The target is bovine nuclear transport factor 2: MGDKPIWEQIGSSFIQHYYQLFDNDRTQLGAIYIDASCLTWEGQQFQGKAAIVEKLSSLPFQKIQHSITAQDHQPTPDSCIISMVVGQLKADEDPIMGFHQMFLLKNINDAWVCTNDMFRLALHNFG

The starting binder is a nanobody, numbered sequentially along its chain: QVQLQESGGGLVQPGSSLRLSCAASGFTFSDYTMHWVRQAPGKGPEWVSSISKDGKSTNYATSVKGRFSISRDNPSKTLYLQMNSLRPEDSAVYYCAAFQIYIGGGILRAKEYRGQGTQVTVSS

Structure prediction before any mutation:
């Protein structure tokens, strides 16, 4: 619980909050990004909070649930946090799909925001 | 107004024990997780140990596990580190830190306070 190093507490709390927002109402994810943020979604890049939220809001499903299989967190030399997530998701009535996602987290005025976000479905790479 | 004051450091021989204290004021101590971090000259900070808000869950870096013991006394607003079987590699400035994390305004927020540190030197 609260006996983990500070960067692990931040990373795991961010992951829990991120997917709770994503799965409940992803239009509210704007608070998590800044104008300098970049999302790469399956190889396509989106620059800035507005473009990122527009992309995520336009994804072609009504219901989604993420299930986290594993997560890893590292402090960087410049006081950011790298968080890596491996998991599964179920969108609408589609088959469950694997995914991985990486976040770079930065503290700005006591708020932990995501400046870099990379997402890929994992299905094509298991052979 | 927030203050963390470490004490109990000193110069000791290998194999000795020391007990560090950290006195807290200016914030609600029991709402924060508490941590010990140490820094040797020319090196980056190294996490040593953490303890939950209620003091019941503890964790340690592998380099100190089995030798160091973290504890807290919430009524007296004091954090402790019992250091046994000290080695020259334990020489560092030891800092206490207080940490709180919450959701505010739809985003993850954190408060962290850090003391000035107390020097521990283990020399033969």
């Amino acid at each position: 619980m609260g006996d983990k190093p500070i960067w692990e507490q931040i990373g795991s709390s961010f992951i829990q909050h991120y997917y709770q927002l994503f799965d409940n109402d992803r239009t509210q994810l704007g608070a998590i990004y800044i104008d300098a943020s970049c999302l790469t979604w399956e190889g396509q890049q989106f620059q800035g909070k507005a473009a990122i939220v527009e992309k995520l809001s336009s994804l072609p499903f009504q219901k989604i649930q993420h299930s986290i299989t594993a997560q890893d967190h590292q402090p960087t030399p410049d006081s950011c946090i790298i968080s890596m997530v491996v998991g599964q998701l179920k969108a609408d009535e589609d088959p469950i799909m694997g995914f991985h996602q990486m976040f770079l987290l930065k503290n700005i005025n006591d708020a932990w925001v995501c400046t870099n976000d990379m997402f890929r479905l994992a299905l094509h790479n298991f052979g | 107004q927030v203050q963390l004051q470490e004490s109990g450091g000193g110069l000791v021989q290998p194999g000795s024990s020391l007990r560090l204290s950290c006195a807290a004021s200016g914030f609600t101590f029991s709402d924060y997780t508490m941590h010990w971090v140490r820094q040797a000259p020319g090196k980056g900070p190294e996490w040593v140990s953490s303890i939950s808000k209620d003091g019941k869950s503890t964790n340690y870096a592998t380099s100190v596990k089995g030798r160091f013991s973290i504890s807290r006394d919430n009524p007296s607003k004091t954090l402790y580190l019992q250091m046994n079987s000290l080695r020259p590699e334990d020489s560092a400035v030891y800092y206490c830190a207080a940490f709180q994390i919450y959701i505010g305004g739809g985003i993850l927020r954190a408060k962290e306070y850090r003391g000035q540190g107390t020097q521990v030197t283990v020399s033969s």

Nothing here is measured in an assay; structures and effects on binding are all model predictions.

What is the verdict on T58S + F99L + L108F + A110S: tighter, looser or the same predicted binding?

Prediction: About the same, so the starting design remains our baseline. The binder's Leu99 covers the target's Ile6, Gln9 and Ile10, as phenylalanine does. Its Phe108 trades target Ile10 for His17, and its Ser110 adds a hydrogen bond to target Trp112. Losses nearby, including binder Gly106's backbone bond to target His17, may offset the gains.

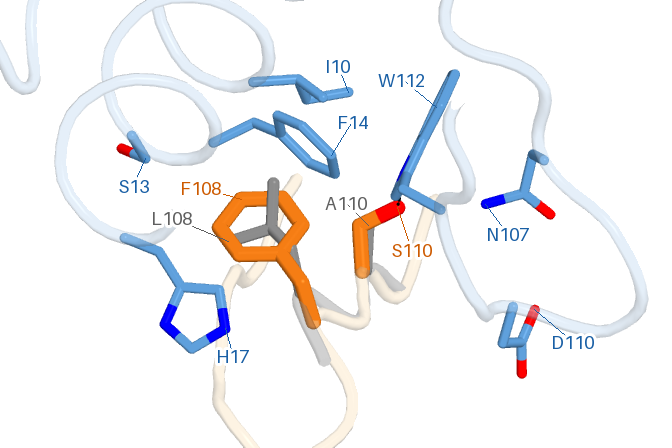
L108F + A110S near target Ile10, Phe14, His17 and Trp112, with old side chains gray, new ones orange and target residues blue. Only one of the repeated predictions is pictured each time, with dashes for its possible hydrogen bonds; some don't hold up in repeat predictions, and the text doesn't count them.

Is T58K + F99N expected to enhance or reduce affinity?

Prediction: Expected to reduce it sharply, so the baseline stays. The binder's Asn99 reaches target Ile6 but no longer Gln9 or Ile10, and its Trp47 leaves target Pro5 and Trp7. Binder Lys58 finds no lasting partner. A short, polar asparagine probably covers this greasy helix face poorly.

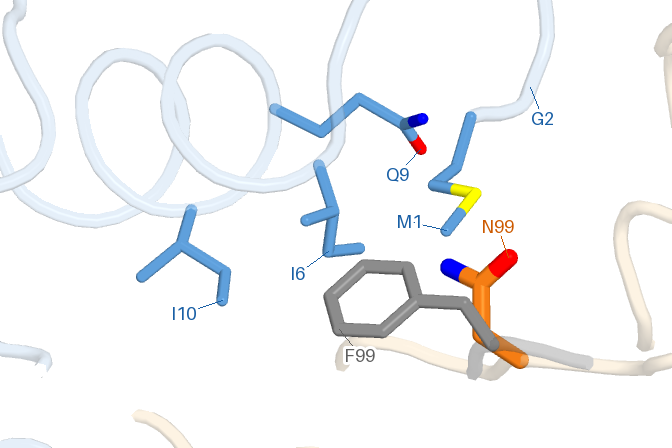
F99N beside target Ile6, Gln9 and Ile10.

True or false: T58S + Q100R + G104R costs some predicted binding?

Prediction: False; it gains slightly and becomes the baseline. Neither new arginine holds a steady contact, and binder Ser58 only grazes target Asp3, as threonine does. The benefit may be indirect: binder Ile107 shifts from target Trp112 and Val113 to Ala31, and binder Arg109 gains a hydrogen bond to target Asn109's backbone.

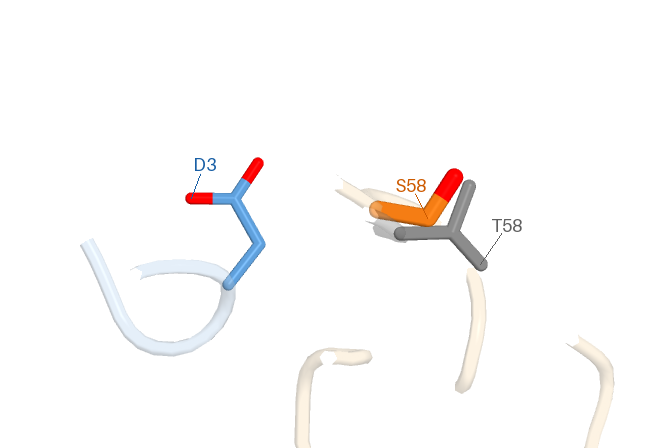
T58S beside target Asp3.

What is the call on H35Y + S50F + S57N + R109V: keep, cut or indifferent?

Prediction: Cut; modelled binding worsens. The binder's new aromatic rings meet the target's N-terminus, with position 35 swapping target Ile6 for hydrogen bonds to Gly2 and Gln9. Meanwhile, binder positions 57 and 109 lose their hydrogen bonds to target Asp3 and Asn109, respectively. The added bulk may disturb how the terminus sits.

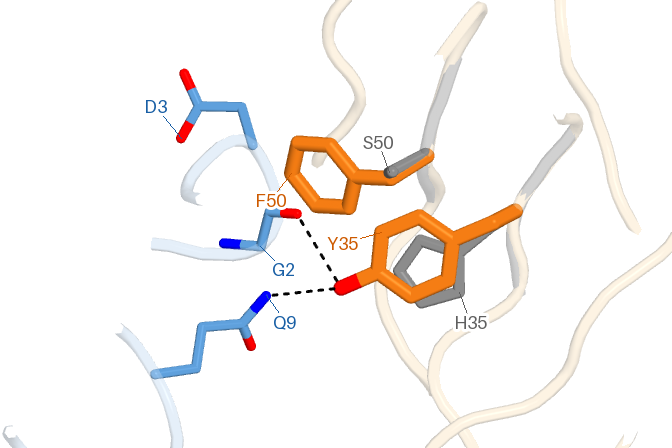
H35Y + S50F near target Gly2, Asp3 and Gln9, with the old binder overlaid on the new pose.

Should the binder bind better or worse after S50Y + S57K + I103Q?

Prediction: Far worse, and the baseline holds. Binder Gln103 keeps isoleucine's contact with target His17 and adds a hydrogen bond, but binder positions 50, 57 and 59 all let go of target Asp3. Even lysine, with its complementary charge, fails to engage that aspartate, suggesting that small serines fit better here.

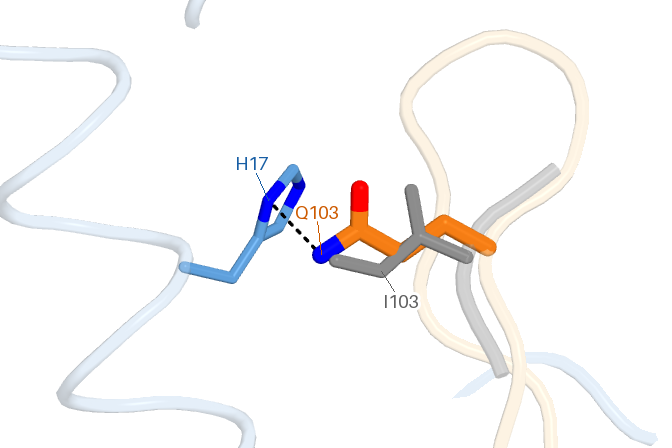
I103Q beside target His17.

How does the H35Y + R109I variant stack up against the baseline on predicted binding?

Prediction: Behind it. Binder Tyr35 keeps target Ile6 and adds Met1, while contacts with the target's N-terminus reshuffle, again suggesting crowding. Binder Ile109 rests against target Asp110 and Ala111 but cannot supply arginine's hydrogen bond to Asn109. Either change could be responsible.

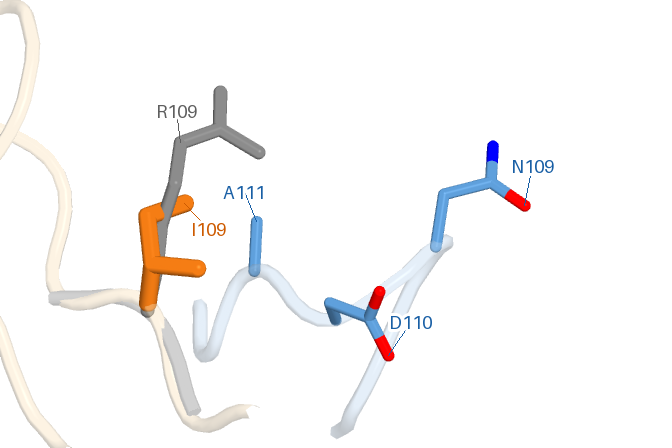
R109I beside target Asn109, Asp110 and Ala111.

Tighter, looser or the same: what is the computed verdict on R109H + A110S?

Prediction: Tighter, making this the new baseline. Binder Ser110 keeps alanine's backbone pairing with target Asp110, and its hydroxyl allows an extra hydrogen bond to Trp112. Binder His109 gives up the bond to target Asn109 and lies against Asp110 and Ala111. Farther away, binder Ser58's backbone bonds to target Asp3. The added bonds may help, though neither change earns sole credit.

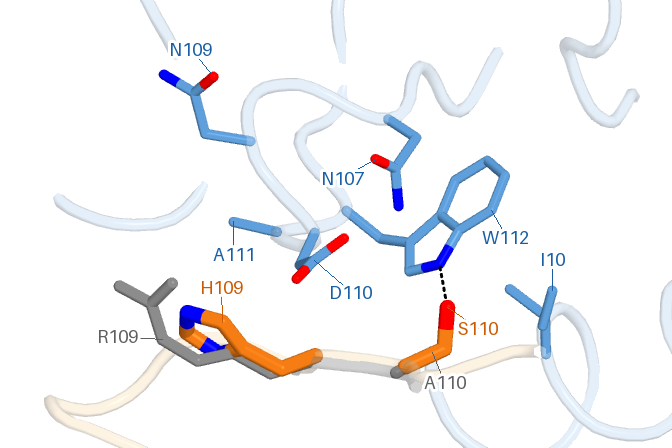
R109H + A110S near target Asn109, Asp110, Ala111 and Trp112.

Would you expect H35W + I101K + H109L + K111N to enhance or reduce affinity?

Prediction: Expected to reduce it greatly, so nothing carries forward. The binder cannot be placed reliably, so new contacts cannot explain the result. In the baseline, its Ile101 meets target Ile10 and its Lys111 forms a salt bridge with target Asp110. Charging the first and neutralizing the second could plausibly hurt.

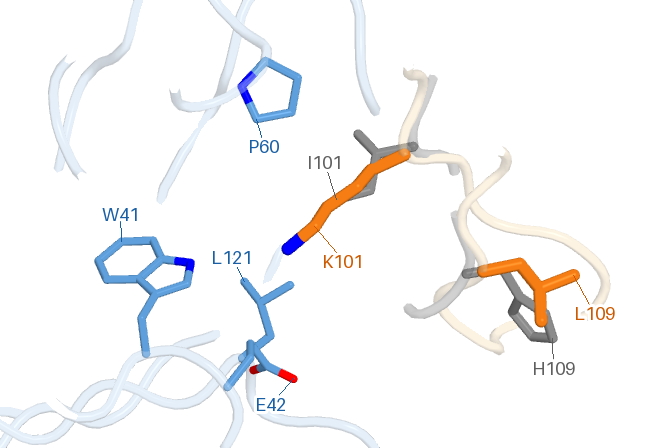
I101K + H109L with target Trp41, Glu42, Pro60 and Leu121, the old binder overlaid on the new pose.

True or false: T33H + S52L + L108Q weakens modelled binding?

Prediction: True, by a wide margin, and the baseline stands. Binder Gln108 keeps the backbone pairing with target Trp112 and hydrogen-bonds to Ile10, Ser13 and Phe14, but loses leucine's nonpolar contact with Ile10 and Trp112. Those bonds may not repay the cost of burying an amide. Binder His33 also leaves target Gly2, binder Leu52 adds target Met1, and binder Trp47 loses target Pro5 and Trp7.

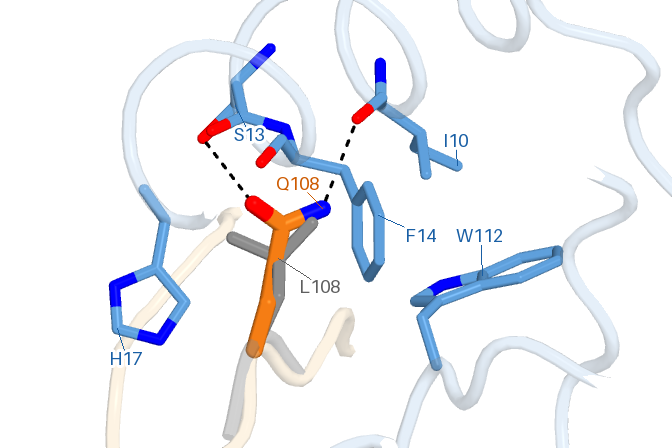
L108Q among target Ile10, Ser13, Phe14 and Trp112.

Keep, cut or indifferent: where does H35W + I101Q + G106L + K111H land?

Prediction: Cut; computed binding is much worse. Binder Trp35 spreads across target Lys4, Pro5 and Ile6, and binder Leu106 newly reaches target Gln28 and Ala31. However, binder Gln101 exchanges hydrophobic contact with target Ile10 for hydrogen bonds, and binder His111 replaces the salt bridge to target Asp110 with a hydrogen bond. The new contacts seem poor substitutes.

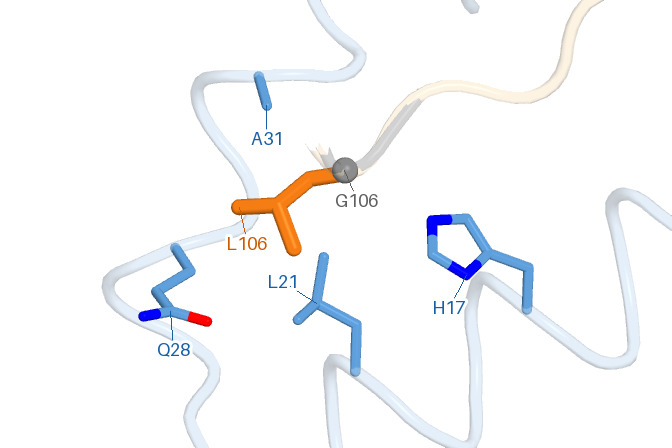
G106L near target His17, Leu21, Gln28 and Ala31.

Is binding expected to be better or worse after K53E + F99L + G105D + E112L?

Prediction: Slightly better, and this becomes the baseline. Binder Leu99 retains target Ile6, Gln9 and Ile10, while the other new side chains make little or no contact. Binder Thr33 and Ile101 both settle against target Gln9, which may explain the gain, although binder Leu108 slips off target Ile10.

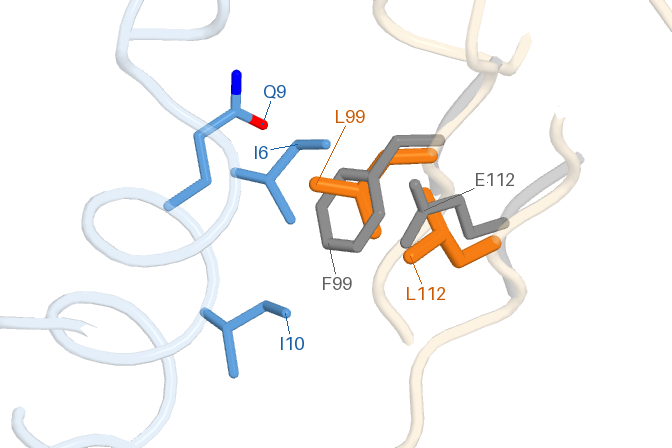
F99L + E112L beside target Ile6, Gln9 and Ile10.

How does E53K + R104P + D105G + H109Y compare with the baseline on modelled binding?

Prediction: Slightly behind it. Binder Tyr109 touches target Asp110 and Ala111 just as histidine does, and the other new residues have no stable partner. Binder Ile107 loses target Ala111 and binder Lys111 sits less snugly against target Asp110, hinting at a small shift in the loop.

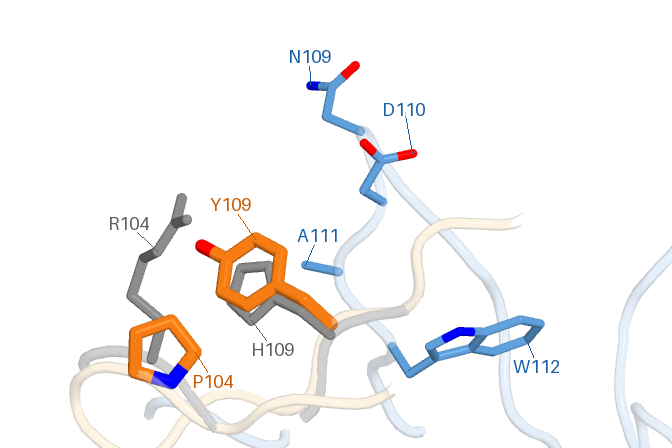
H109Y + R104P with target Asn109, Asp110, Ala111 and Trp112.

What is the verdict on T33S + I107V + H109R: predicted tighter, looser or the same?

Prediction: Much the same, leaving the baseline in place. Binder Ser33 has less contact with target Gln9 than threonine but keeps the hydrogen bond. Binder Val107 still meets target Ala31 and Ala111, and binder Arg109 keeps histidine's partners. These substitutes apparently preserve the chemistry that matters.

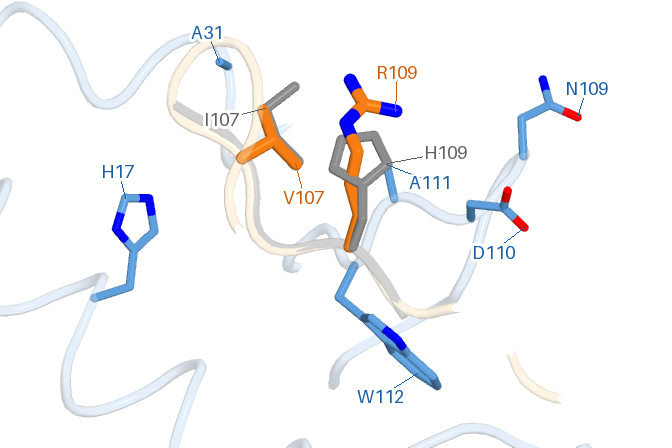
I107V + H109R near target Ala31, Asp110 and Ala111.

Is H109R + S110A expected to raise or lower affinity?

Prediction: Expected to do neither, so the baseline stays. Binder Ala110 loses the hydrogen bond to target Trp112 but retains the backbone pairing with Asp110, and contacts at binder position 109 are unchanged. This undoes an earlier favorable pair at no clear cost, suggesting that its benefit depends on the surrounding sequence.

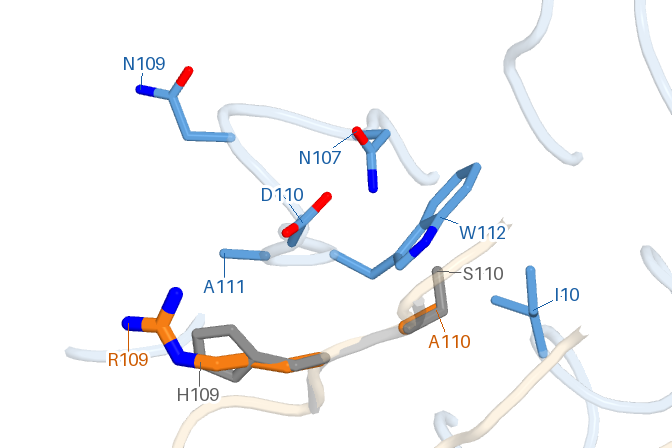
S110A + H109R near target Ile10, Asp110, Ala111 and Trp112.

True or false: E53K + H109R sacrifices some predicted binding?

Prediction: False; it is roughly retained, and the baseline is unchanged. Binder position 53 loses only a glancing touch with target Gly2, and binder Arg109 still lies against target Asp110 and Ala111. Charge seems to matter little at either position.

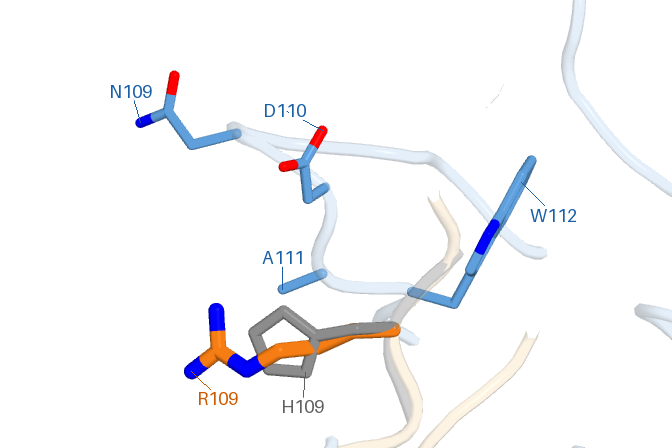
H109R beside target Asn109, Asp110 and Ala111.

What is your call on L99V + I103L + L108M: keep, cut or indifferent?

Prediction: Cut; modelled binding weakens. Binder Leu103 keeps target His17, and binder Met108 adds target Ile10 to leucine's partners. The shorter Val99 of the binder, however, holds only target Ile6, losing Gln9 and Ile10 as asparagine does. Reach probably matters alongside hydrophobicity, though losses at binder Ile107, Ser110 and Lys111 may contribute.

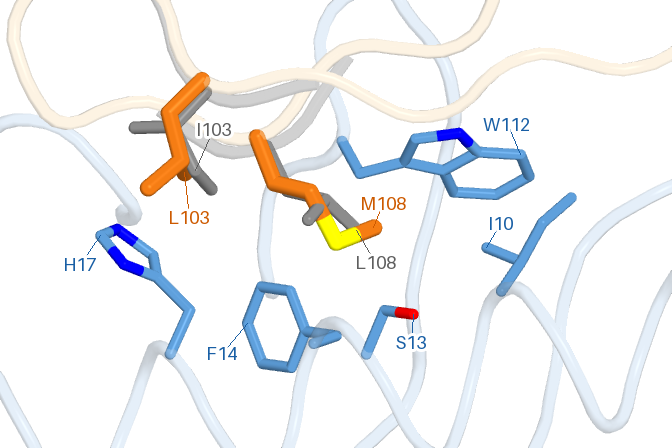
L108M + I103L near target Ile10, Phe14, His17 and Trp112.

The best design overall carries K53E + T58S + F99L + Q100R + G104R + G105D + R109H + A110S + E112L. It has a confidently modelled interface and is predicted to bind far better than the start.

Its sequence is: QVQLQESGGGLVQPGSSLRLSCAASGFTFSDYTMHWVRQAPGKGPEWVSSISEDGKSSNYATSVKGRFSISRDNPSKTLYLQMNSLRPEDSAVYYCAALRIYIRDGILHSKLYRGQGTQVTVSS

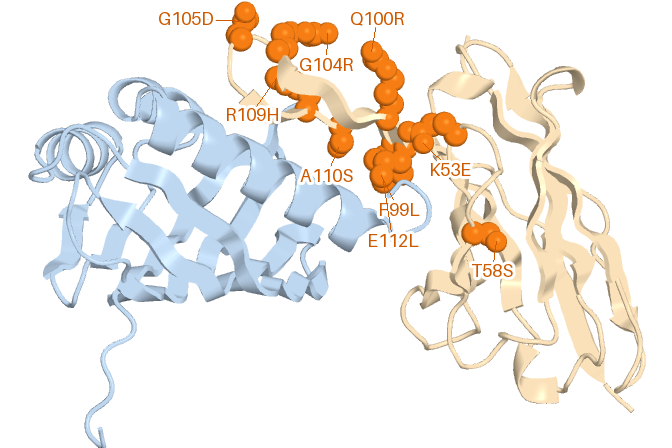
The final complex, with the target pale blue, the binder pale orange and side chains that differ from the start as orange spheres.

So what does this target want? Along the target helix from Ile6 to His17, the predictions favor hydrophobic side chains on the binder's CDR3 loop: leucine or phenylalanine at 99, isoleucine at 101 and 103, and leucine or perhaps phenylalanine at 108. They also favor keeping the backbones of binder residues 108 and 110 paired with target Trp112 and Asp110, and binder Lys111 salt-bridged to that aspartate. Binder position 109 accepts histidine or arginine, and 110 serine or alanine.

Around the target's N-terminus, the predictions favor small hydroxyl-bearing residues at binder positions 33, 50, 52 and 57, with the binder's His35 against target Ile6 and its Trp47 against target Pro5 and Trp7.

They disfavor variants with larger residues at binder positions 35, 50, 52 or 57, short ones at 99, or polar ones at 101 or 108, even when new hydrogen bonds appear. Because every variant combines changes, each of these preferences is an inference.